# Reshaping a minibinder against a Tumebacillus nucleotidyl transferase

The target is a nucleotidyl transferase AbiEii/AbiGii toxin family protein from Tumebacillus: MLDGALLSIAKAFTNQEIIWGVGGSRLLLAHGIVHEARDLDLLIAESSVLHADRVLQTLGAGGVGVVKAPFCSRYFAQYRVQHADVDLIGGYRIAHEAGVYEQAFSAASLSGSILLDRTEIPLSALEDWYVTYQLYPAKAEKAAQIEAYFVKNGSRRPELLRRALQGELPERVRVRIQRLLVQLS

The starting design is a 68-residue helical minibinder: YEEEYELAEELLAELPDEELREEKREMWDRQMEPVGEQDDPEFRREQFEYYFDLFVEEVRELIEEEAQ

Predicted complex (target, then binder):
């Protein structure tokens, strides 16, 4: 469990006008889709990146990192906080066989929260991660797990799936999203 | 990038606090090291411009705050 580091981050970000949300495996864990998370993936609005970096520098070592293909995100930083690896991603972008998919993050991208020791932890949306996990081959199993979750429980933010369809997606991903939206309607 | 580096140095020199100047110079150096390590020249240029704009925006705000 990475929750000590996550709590420290959330406390430090509270009341700082930082627009962020937990993603990756910790988000999936929050929904019971996976049974463990080994690192933290934080999505952040581009307007918040410098403020968030200043705060994270007080909590652990790190900073701007090298973005590896197929990712081409505008802002990428890595930190080590209380022995946890933390990725901070702003202006998410990933190259794929049909172009480049860009995913903006704003307050509208948030979907729910969890409570850790009386601190509210904002969550990013499963819908956005469902889309992005389809663009990175190593994450195909996680995309399938999220899809199964949606088939069983529905989607809280189907408009985010429709937003993704406005982006530059490979046809295989576009068709998969469209099919899911039909199933859920 | 020579013009961008010159502007960065000019802006740092406008900060009156020596400790703050050193802090922001270190920030610039830390940001630009990984940018220089990107393999794709087009993406490298894009990242340089993005981080340069962020740096300029932050330092200009600090200059305005110190002048008040």
């Amino acid at each position: 469990m990475l929750d000590g580091a996550l709590l420290s981050i959330a406390k430090a970000f509270t009341n700082q006008e930082i627009i962020w949300g937990v993603g990756g495996s910790r988000l999936l864990l929050a929904h019971g889709i996976v049974h463990e998370a080994r690192d933290l993936d934080l999505l952040i609005a581009e307007s918040s990146v410098l403020h968030a970096d200043r705060v994270l520098q007080t909590l652990g070592a790190g900073g701007v990192g090298v973005v590896k293909a197929p990712f081409c995100s505008r802002y990428f930083a890595q930190y080590r906080v209380q022995h946890a690896d933390v990725d901070l991603i702003g202006g998410y972008r990933i190259a794929h066989e049909a172009g480049v998919y860009e995913q903006a993050f704003s307050a509208a991208s948030l979907s729910g929260s969890i409570l850790l020791d009386r601190t509210e932890i904002p969550l990013s949306a499963l819908e956005d991660w469902y889309v992005t996990y389809q663009l990175y081959p190593a994450k195909a199993e996680k995309a399938a797990q999220i899809e199964a979750y949606f088939v069983k429980n529905g989607s809280r933010r189907p408009e985010l799936l429709r937003r993704a369809l406005q982006g530059e997606l490979p046809e295989r991903v576009r068709v998969r999203i469209q099919r899911l939206l039909v199933q859920l309607s | 990038y020579e013009e961008e580096y010159e502007l960065a140095e000019e802006l740092l020199a406008e900060l009156p606090d020596e400790e703050l100047r050193e802090e922001k110079r270190e920030m610039w150096d830390r940001q630009m090291e990984p940018v220089g390590e990107q393999d794709d020249p087009e993406f490298r240029r894009e990242q340089f411009e993005y981080y340069f704009d962020l740096f300029v925006e932050e330092v200009r705000e600090l200059i305005e705050e110190e002048a008040q």

The site on the target combines a helical face, bearing E46, L50 and R54, with a stretch of strand and loop that includes V64, V66, V67 and Y75. The target's R93 is also within reach. The binder meets this surface with its second and third helices.

All structures and binding outcomes here are computed, and none is measured in the lab. Each mutant is built from and compared with the current lead, the best design so far. Replacements are always in the binder.

1. Problem: What do M27Q in helix 2 and Y50F in helix 3 do to the starting design?

Solution: Predicted binding is about the same, so neither is kept. Where M27 has no steady partner, Q27 packs against the target's L50 and hydrogen-bonds to its backbone and to D53. F50 stays against the target's E46, R74 and Y75 and adds V49, but lacks the hydroxyl that bonded to E46. The binder's Y51 also loses its hydrogen bond to the target's F76 backbone. Gains and losses may cancel.

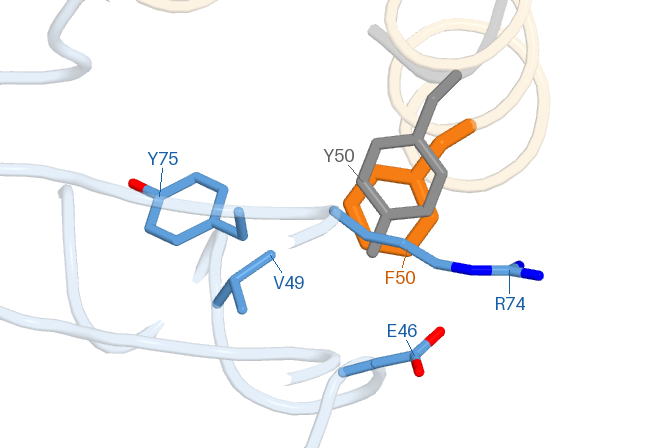
Y50F beside target E46, V49, R74 and Y75, with the old side chain gray, the new one orange and the target's residues blue. Here and below, any dashes link polar atoms that lie close in one sampled model; only those that persist from model to model count as bonds in the text.

2. Problem: How does L12I in helix 1 fare with Q47A in helix 3?

Solution: The mutant is predicted to bind worse, and its placement on the target is uncertain. L12 has no steady target contact, and Q47 only grazes the target's V67, S73 and R74, so the contacts do not explain the loss.

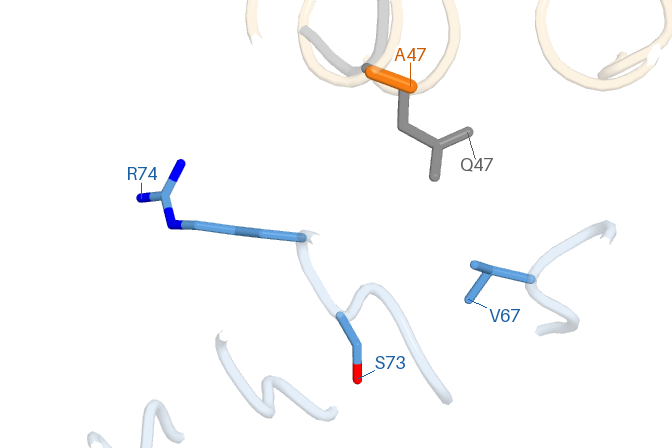
Q47A overlaid on the lead's pose, near target V67, S73 and R74.

3. Problem: What about Q38N in the loop after helix 2, plus Y51F in helix 3?

Solution: The modelled interaction gets weaker, with no reliable pose. The binder's Q38 only brushes the target, while Y51 packs on the target's V64 and Y75 and hydrogen-bonds to the F76 backbone. Losing the tyrosine hydroxyl may matter, though the shorter loop side chain could contribute.

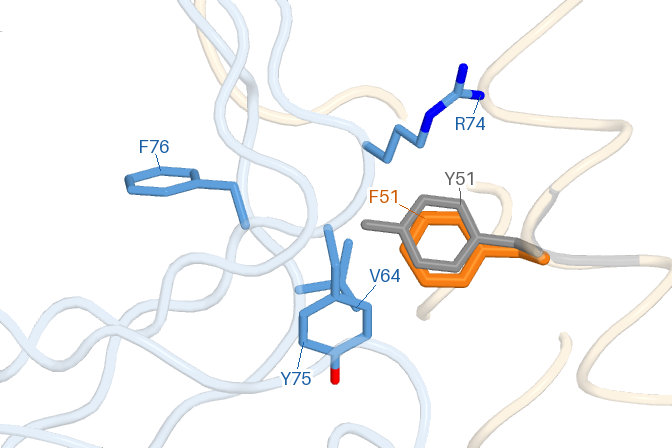
Y51F overlaid on the lead's pose, near target V64, Y75 and F76.

4. Problem: What happens when helix 3 takes E46K and Y51T?

Solution: This pair is predicted to bind more weakly and finds no clear position. The binder's E46 forms a salt bridge with the target's R93, which lysine would probably repel. Threonine is also likely too short to replace the ring against the target's V64 and Y75.

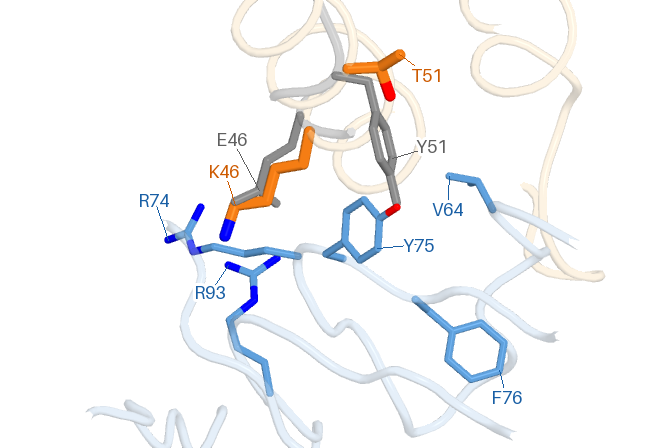
Y51T and E46K overlaid on the lead's pose, near target V64, Y75 and R93.

5. Problem: How does Q38K in the loop combine with E58Q in helix 3?

Solution: Predicted binding is worse, and the docking is unsettled. In the lead, E58 rests on the target's L50 and pairs with its R54. Glutamine keeps the shape but removes the charge, a plausible cost. The effect of lysine near the target's valine-rich loop cannot be separated out.

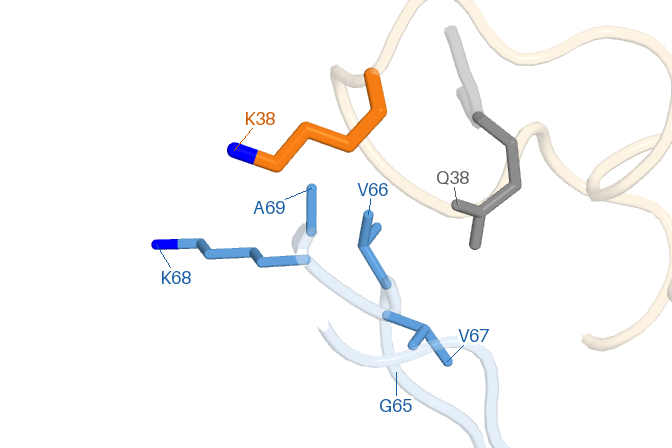
Q38K overlaid on the lead's pose, near target G65, V66, V67 and K68.

6. Problem: And E46K with E58F, both in helix 3?

Solution: The modelled interaction weakens, leaving no trustworthy pose. Neither new side chain can form the glutamates' salt bridges to the target's R93 and R54. Phenylalanine could in principle pack on the target's L50, but nothing suggests that it compensates.

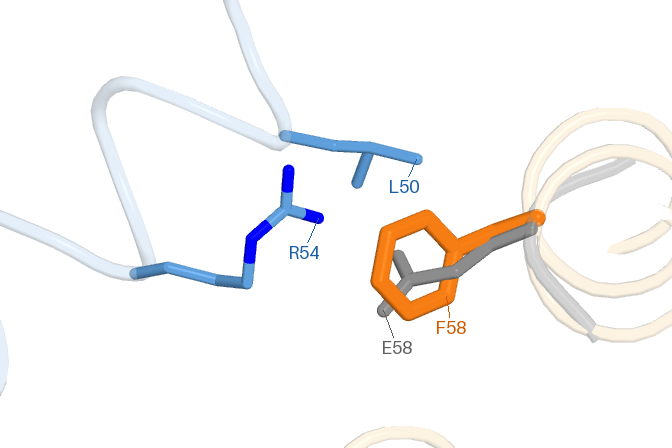
E58F overlaid on the lead's pose, near target L50 and R54.

7. Problem: What follows from K24S and P34A in helix 2?

Solution: The mutant is predicted to bind far more tightly and becomes the current lead. K24 places a positive charge near the target's R54, whereas S24 is neutral and makes no steady contact. P34 packs on the target's V64, G65 and V66, which A34 only skims. Elsewhere, the binder's R30 now packs on target G63, Q38 hydrogen-bonds to the target's V67 backbone, and E57 reaches target L50. Relieving repulsion and freeing the helix of a proline could both help, but neither is tested alone.

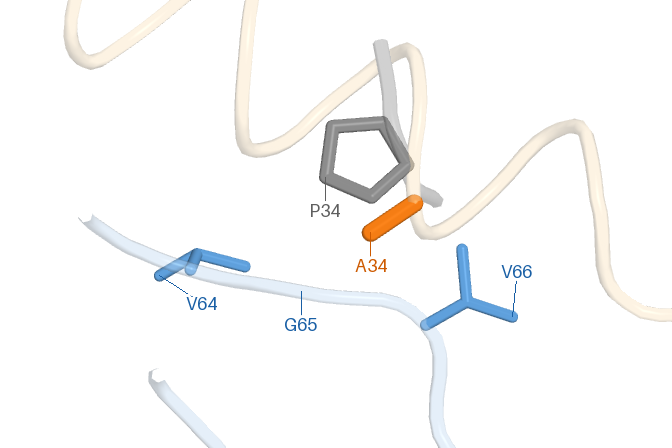
P34A beside target V64, G65 and V66.

8. Problem: How does this lead respond to R30K in helix 2 and Y50F in helix 3?

Solution: It is predicted to bind far worse, without a dependable pose. R30 lies on the target's G62 and G63, and lysine keeps its charge but not its flat end group. F50 cannot hydrogen-bond to the target's E46. Mutant 1 tolerates Y50F, which casts suspicion on R30K, though the background differs.

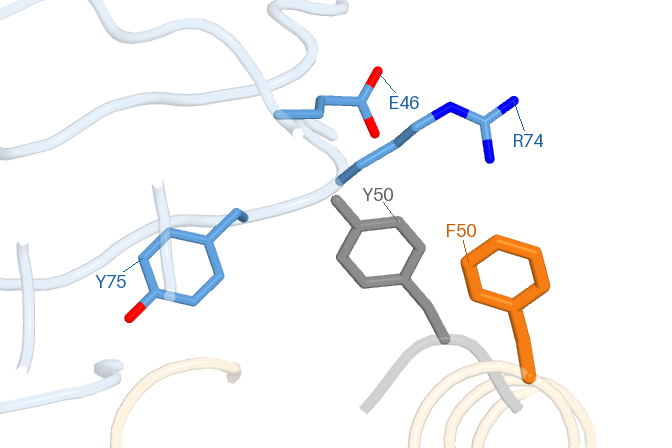
Y50F overlaid on the lead's pose, near target E46, R74 and Y75.

9. Problem: What is the effect of L54A and E58Q in helix 3?

Solution: The modelled interaction gets much weaker, and the pose is in doubt. The binder's L54 packs against the target's V49, L50 and Y75, a hydrophobic patch that alanine would probably leave partly uncovered. E58Q again removes the charge facing the target's R54.

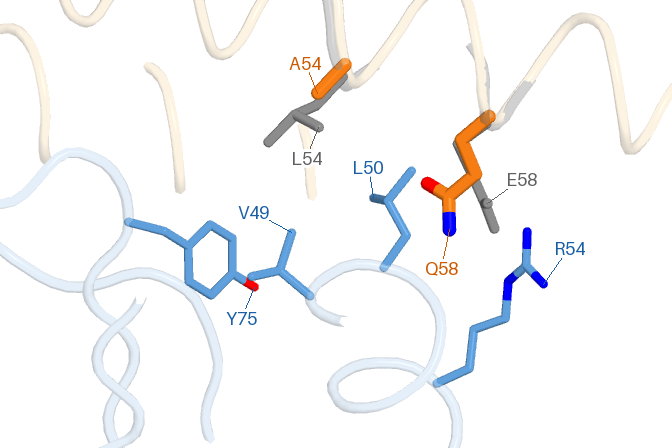
L54A and E58Q overlaid on the lead's pose, near target V49, L50, R54 and Y75.

10. Problem: What do the neighboring replacements R30S and Q31E do in helix 2?

Solution: Predicted binding falls sharply, and no convincing complex forms. Serine lacks arginine's reach toward the target's G62 and G63. Q31 packs on the target's V64, where a charged glutamate may be costly to bury.

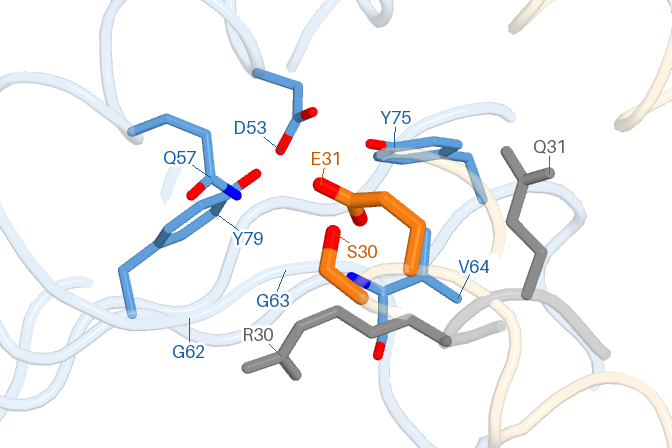
R30S and Q31E overlaid on the lead's pose, near target G62, G63 and V64.

11. Problem: How do E37Y in helix 2 and Y50K in helix 3 fare?

Solution: Together they are predicted to bind far more weakly, with no settled placement. E37 rests on the target's V66, and tyrosine may fit there differently. Lysine at binder position 50 could pair with the target's E46, but it gives up the ring that packs on R74 and Y75 and brings a like charge toward R74.

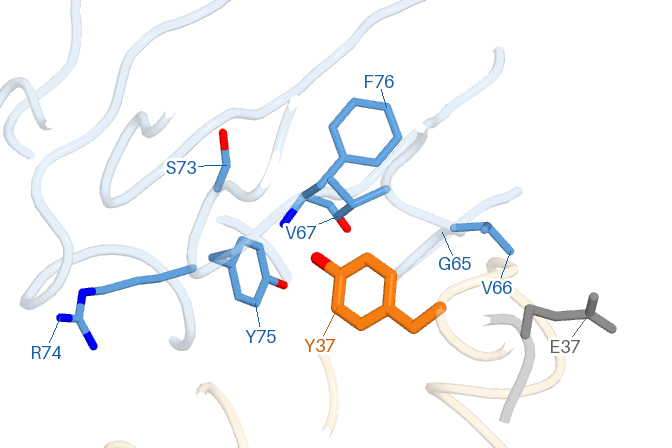
E37Y overlaid on the lead's pose, near target G65, V66 and V67.

12. Problem: What about R30E with E37I, both in helix 2?

Solution: The mutant is predicted to bind much worse, and its pose is unreliable. Glutamate shortens the side chain lying on the target's G62 and G63 and reverses its charge. Isoleucine seems a reasonable partner for the target's V66, but its own effect is unknown.

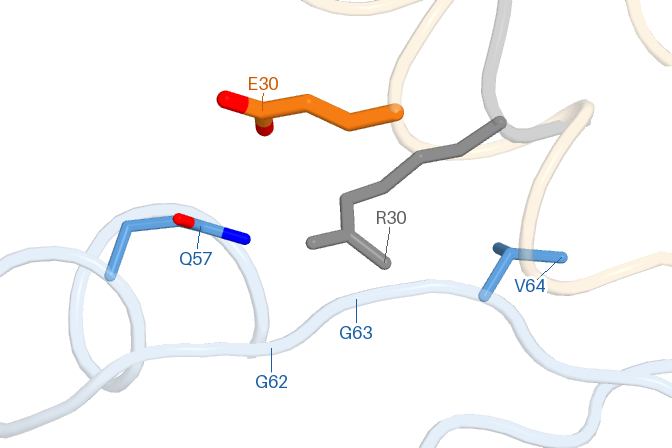
R30E overlaid on the lead's pose, near target Q57, G62 and G63.

13. Problem: What happens with R30A and A34D in helix 2?

Solution: The modelled interaction becomes far weaker, with no well-defined pose. Alanine removes most of the side chain covering the target's glycines. Aspartate, a poor helix former, would put a charge by the target's nonpolar V64 and V66. Either could be responsible.

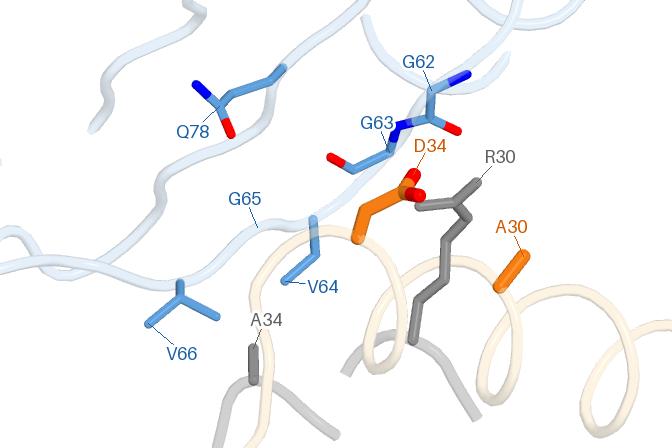
A34D and R30A overlaid on the lead's pose, near target G62, G63, V64 and V66.

14. Problem: How does M27Q combine with Q31L in helix 2?

Solution: This mutant is predicted to bind better and becomes the current lead. M27 only grazes the target's L50, but Q27 packs on it and hydrogen-bonds to its backbone, D53 and R54. L31 keeps the contact with target V64 and adds L50, as suits a hydrophobic side chain. The binder's R30 trades target G63 for a salt bridge with D53 and packing on Q57, while A34 settles on target V64. The binder's Y50 loses target Y75, and Y51 loses its bond to the target's F76 backbone. Both replacements may contribute, since neither is isolated.

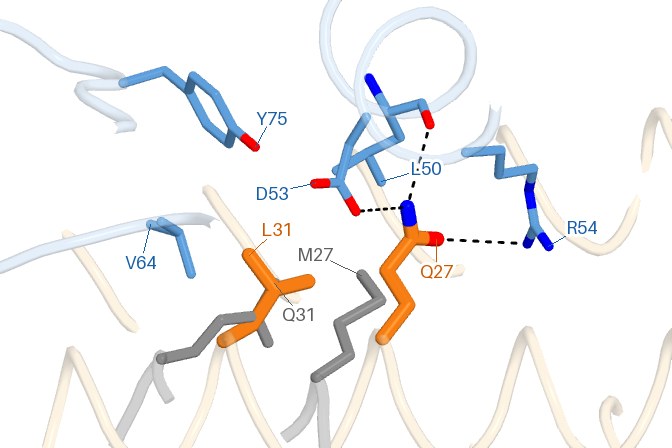
M27Q and Q31L beside target L50, D53, R54 and V64.

15. Problem: What do Q38F in the loop and Y51V in helix 3 do?

Solution: The pair is predicted to bind far worse and is not kept. F38 packs on the target's V66, which Q38 only brushes. However, V51 makes no steady contact where tyrosine covers the target's V64 and Y75. The binder's F43 leaves target V67 and C72, and its E46 loses the salt bridge to R93. New contacts from binder Q47 to the target's R74 backbone and from binder E58 to target H51 apparently fall short of compensating.

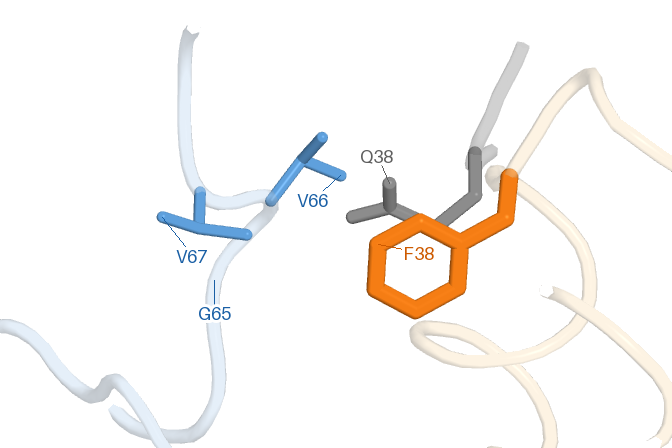
Q38F beside target G65, V66 and V67.

The best design overall is mutant 14, carrying K24S, M27Q, Q31L and P34A: YEEEYELAEELLAELPDEELREESREQWDRLMEAVGEQDDPEFRREQFEYYFDLFVEEVRELIEEEAQ

It is predicted to bind far better than the start, with a confidently modelled interface in which S24 also hydrogen-bonds to the target's R54.

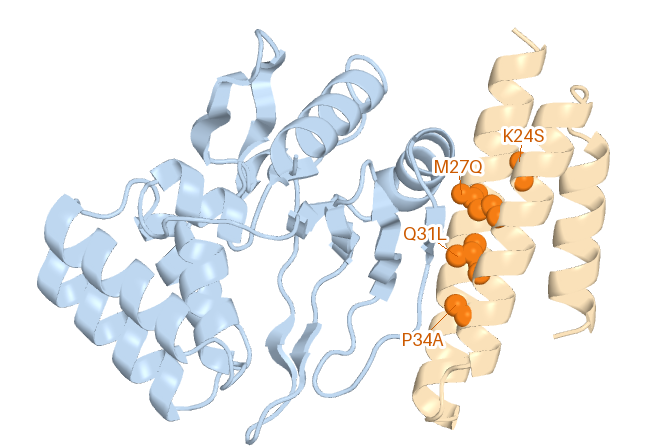
The final complex, with the target pale blue, the binder pale orange and the side chains that differ from the start as orange spheres.

What does this target want? Because replacements come in pairs, preferences at single positions are inferences. On binder helix 2, the predictions favor a small neutral residue at 24, glutamine at 27 and arginine at 30, facing the target's D53 and R54. Leucine at 31 and alanine at 34 suit the target's V64, while E37 rests on its V66.

On binder helix 3, they favor F43 against target V67 and C72, tyrosine at 51 against target V64 and Y75, and leucine at 54 against target L50. Position 50 appears to need an aromatic ring by the target's E46 and R74. Glutamates at binder positions 46 and 58 pair with the target's R93 and R54.

The predictions argue against replacing the binder's R30 or Y51, shrinking its L54, removing the charge of its E46 or E58, adding acidic residues at 31 or 34, or pointing lysine at the target's arginines.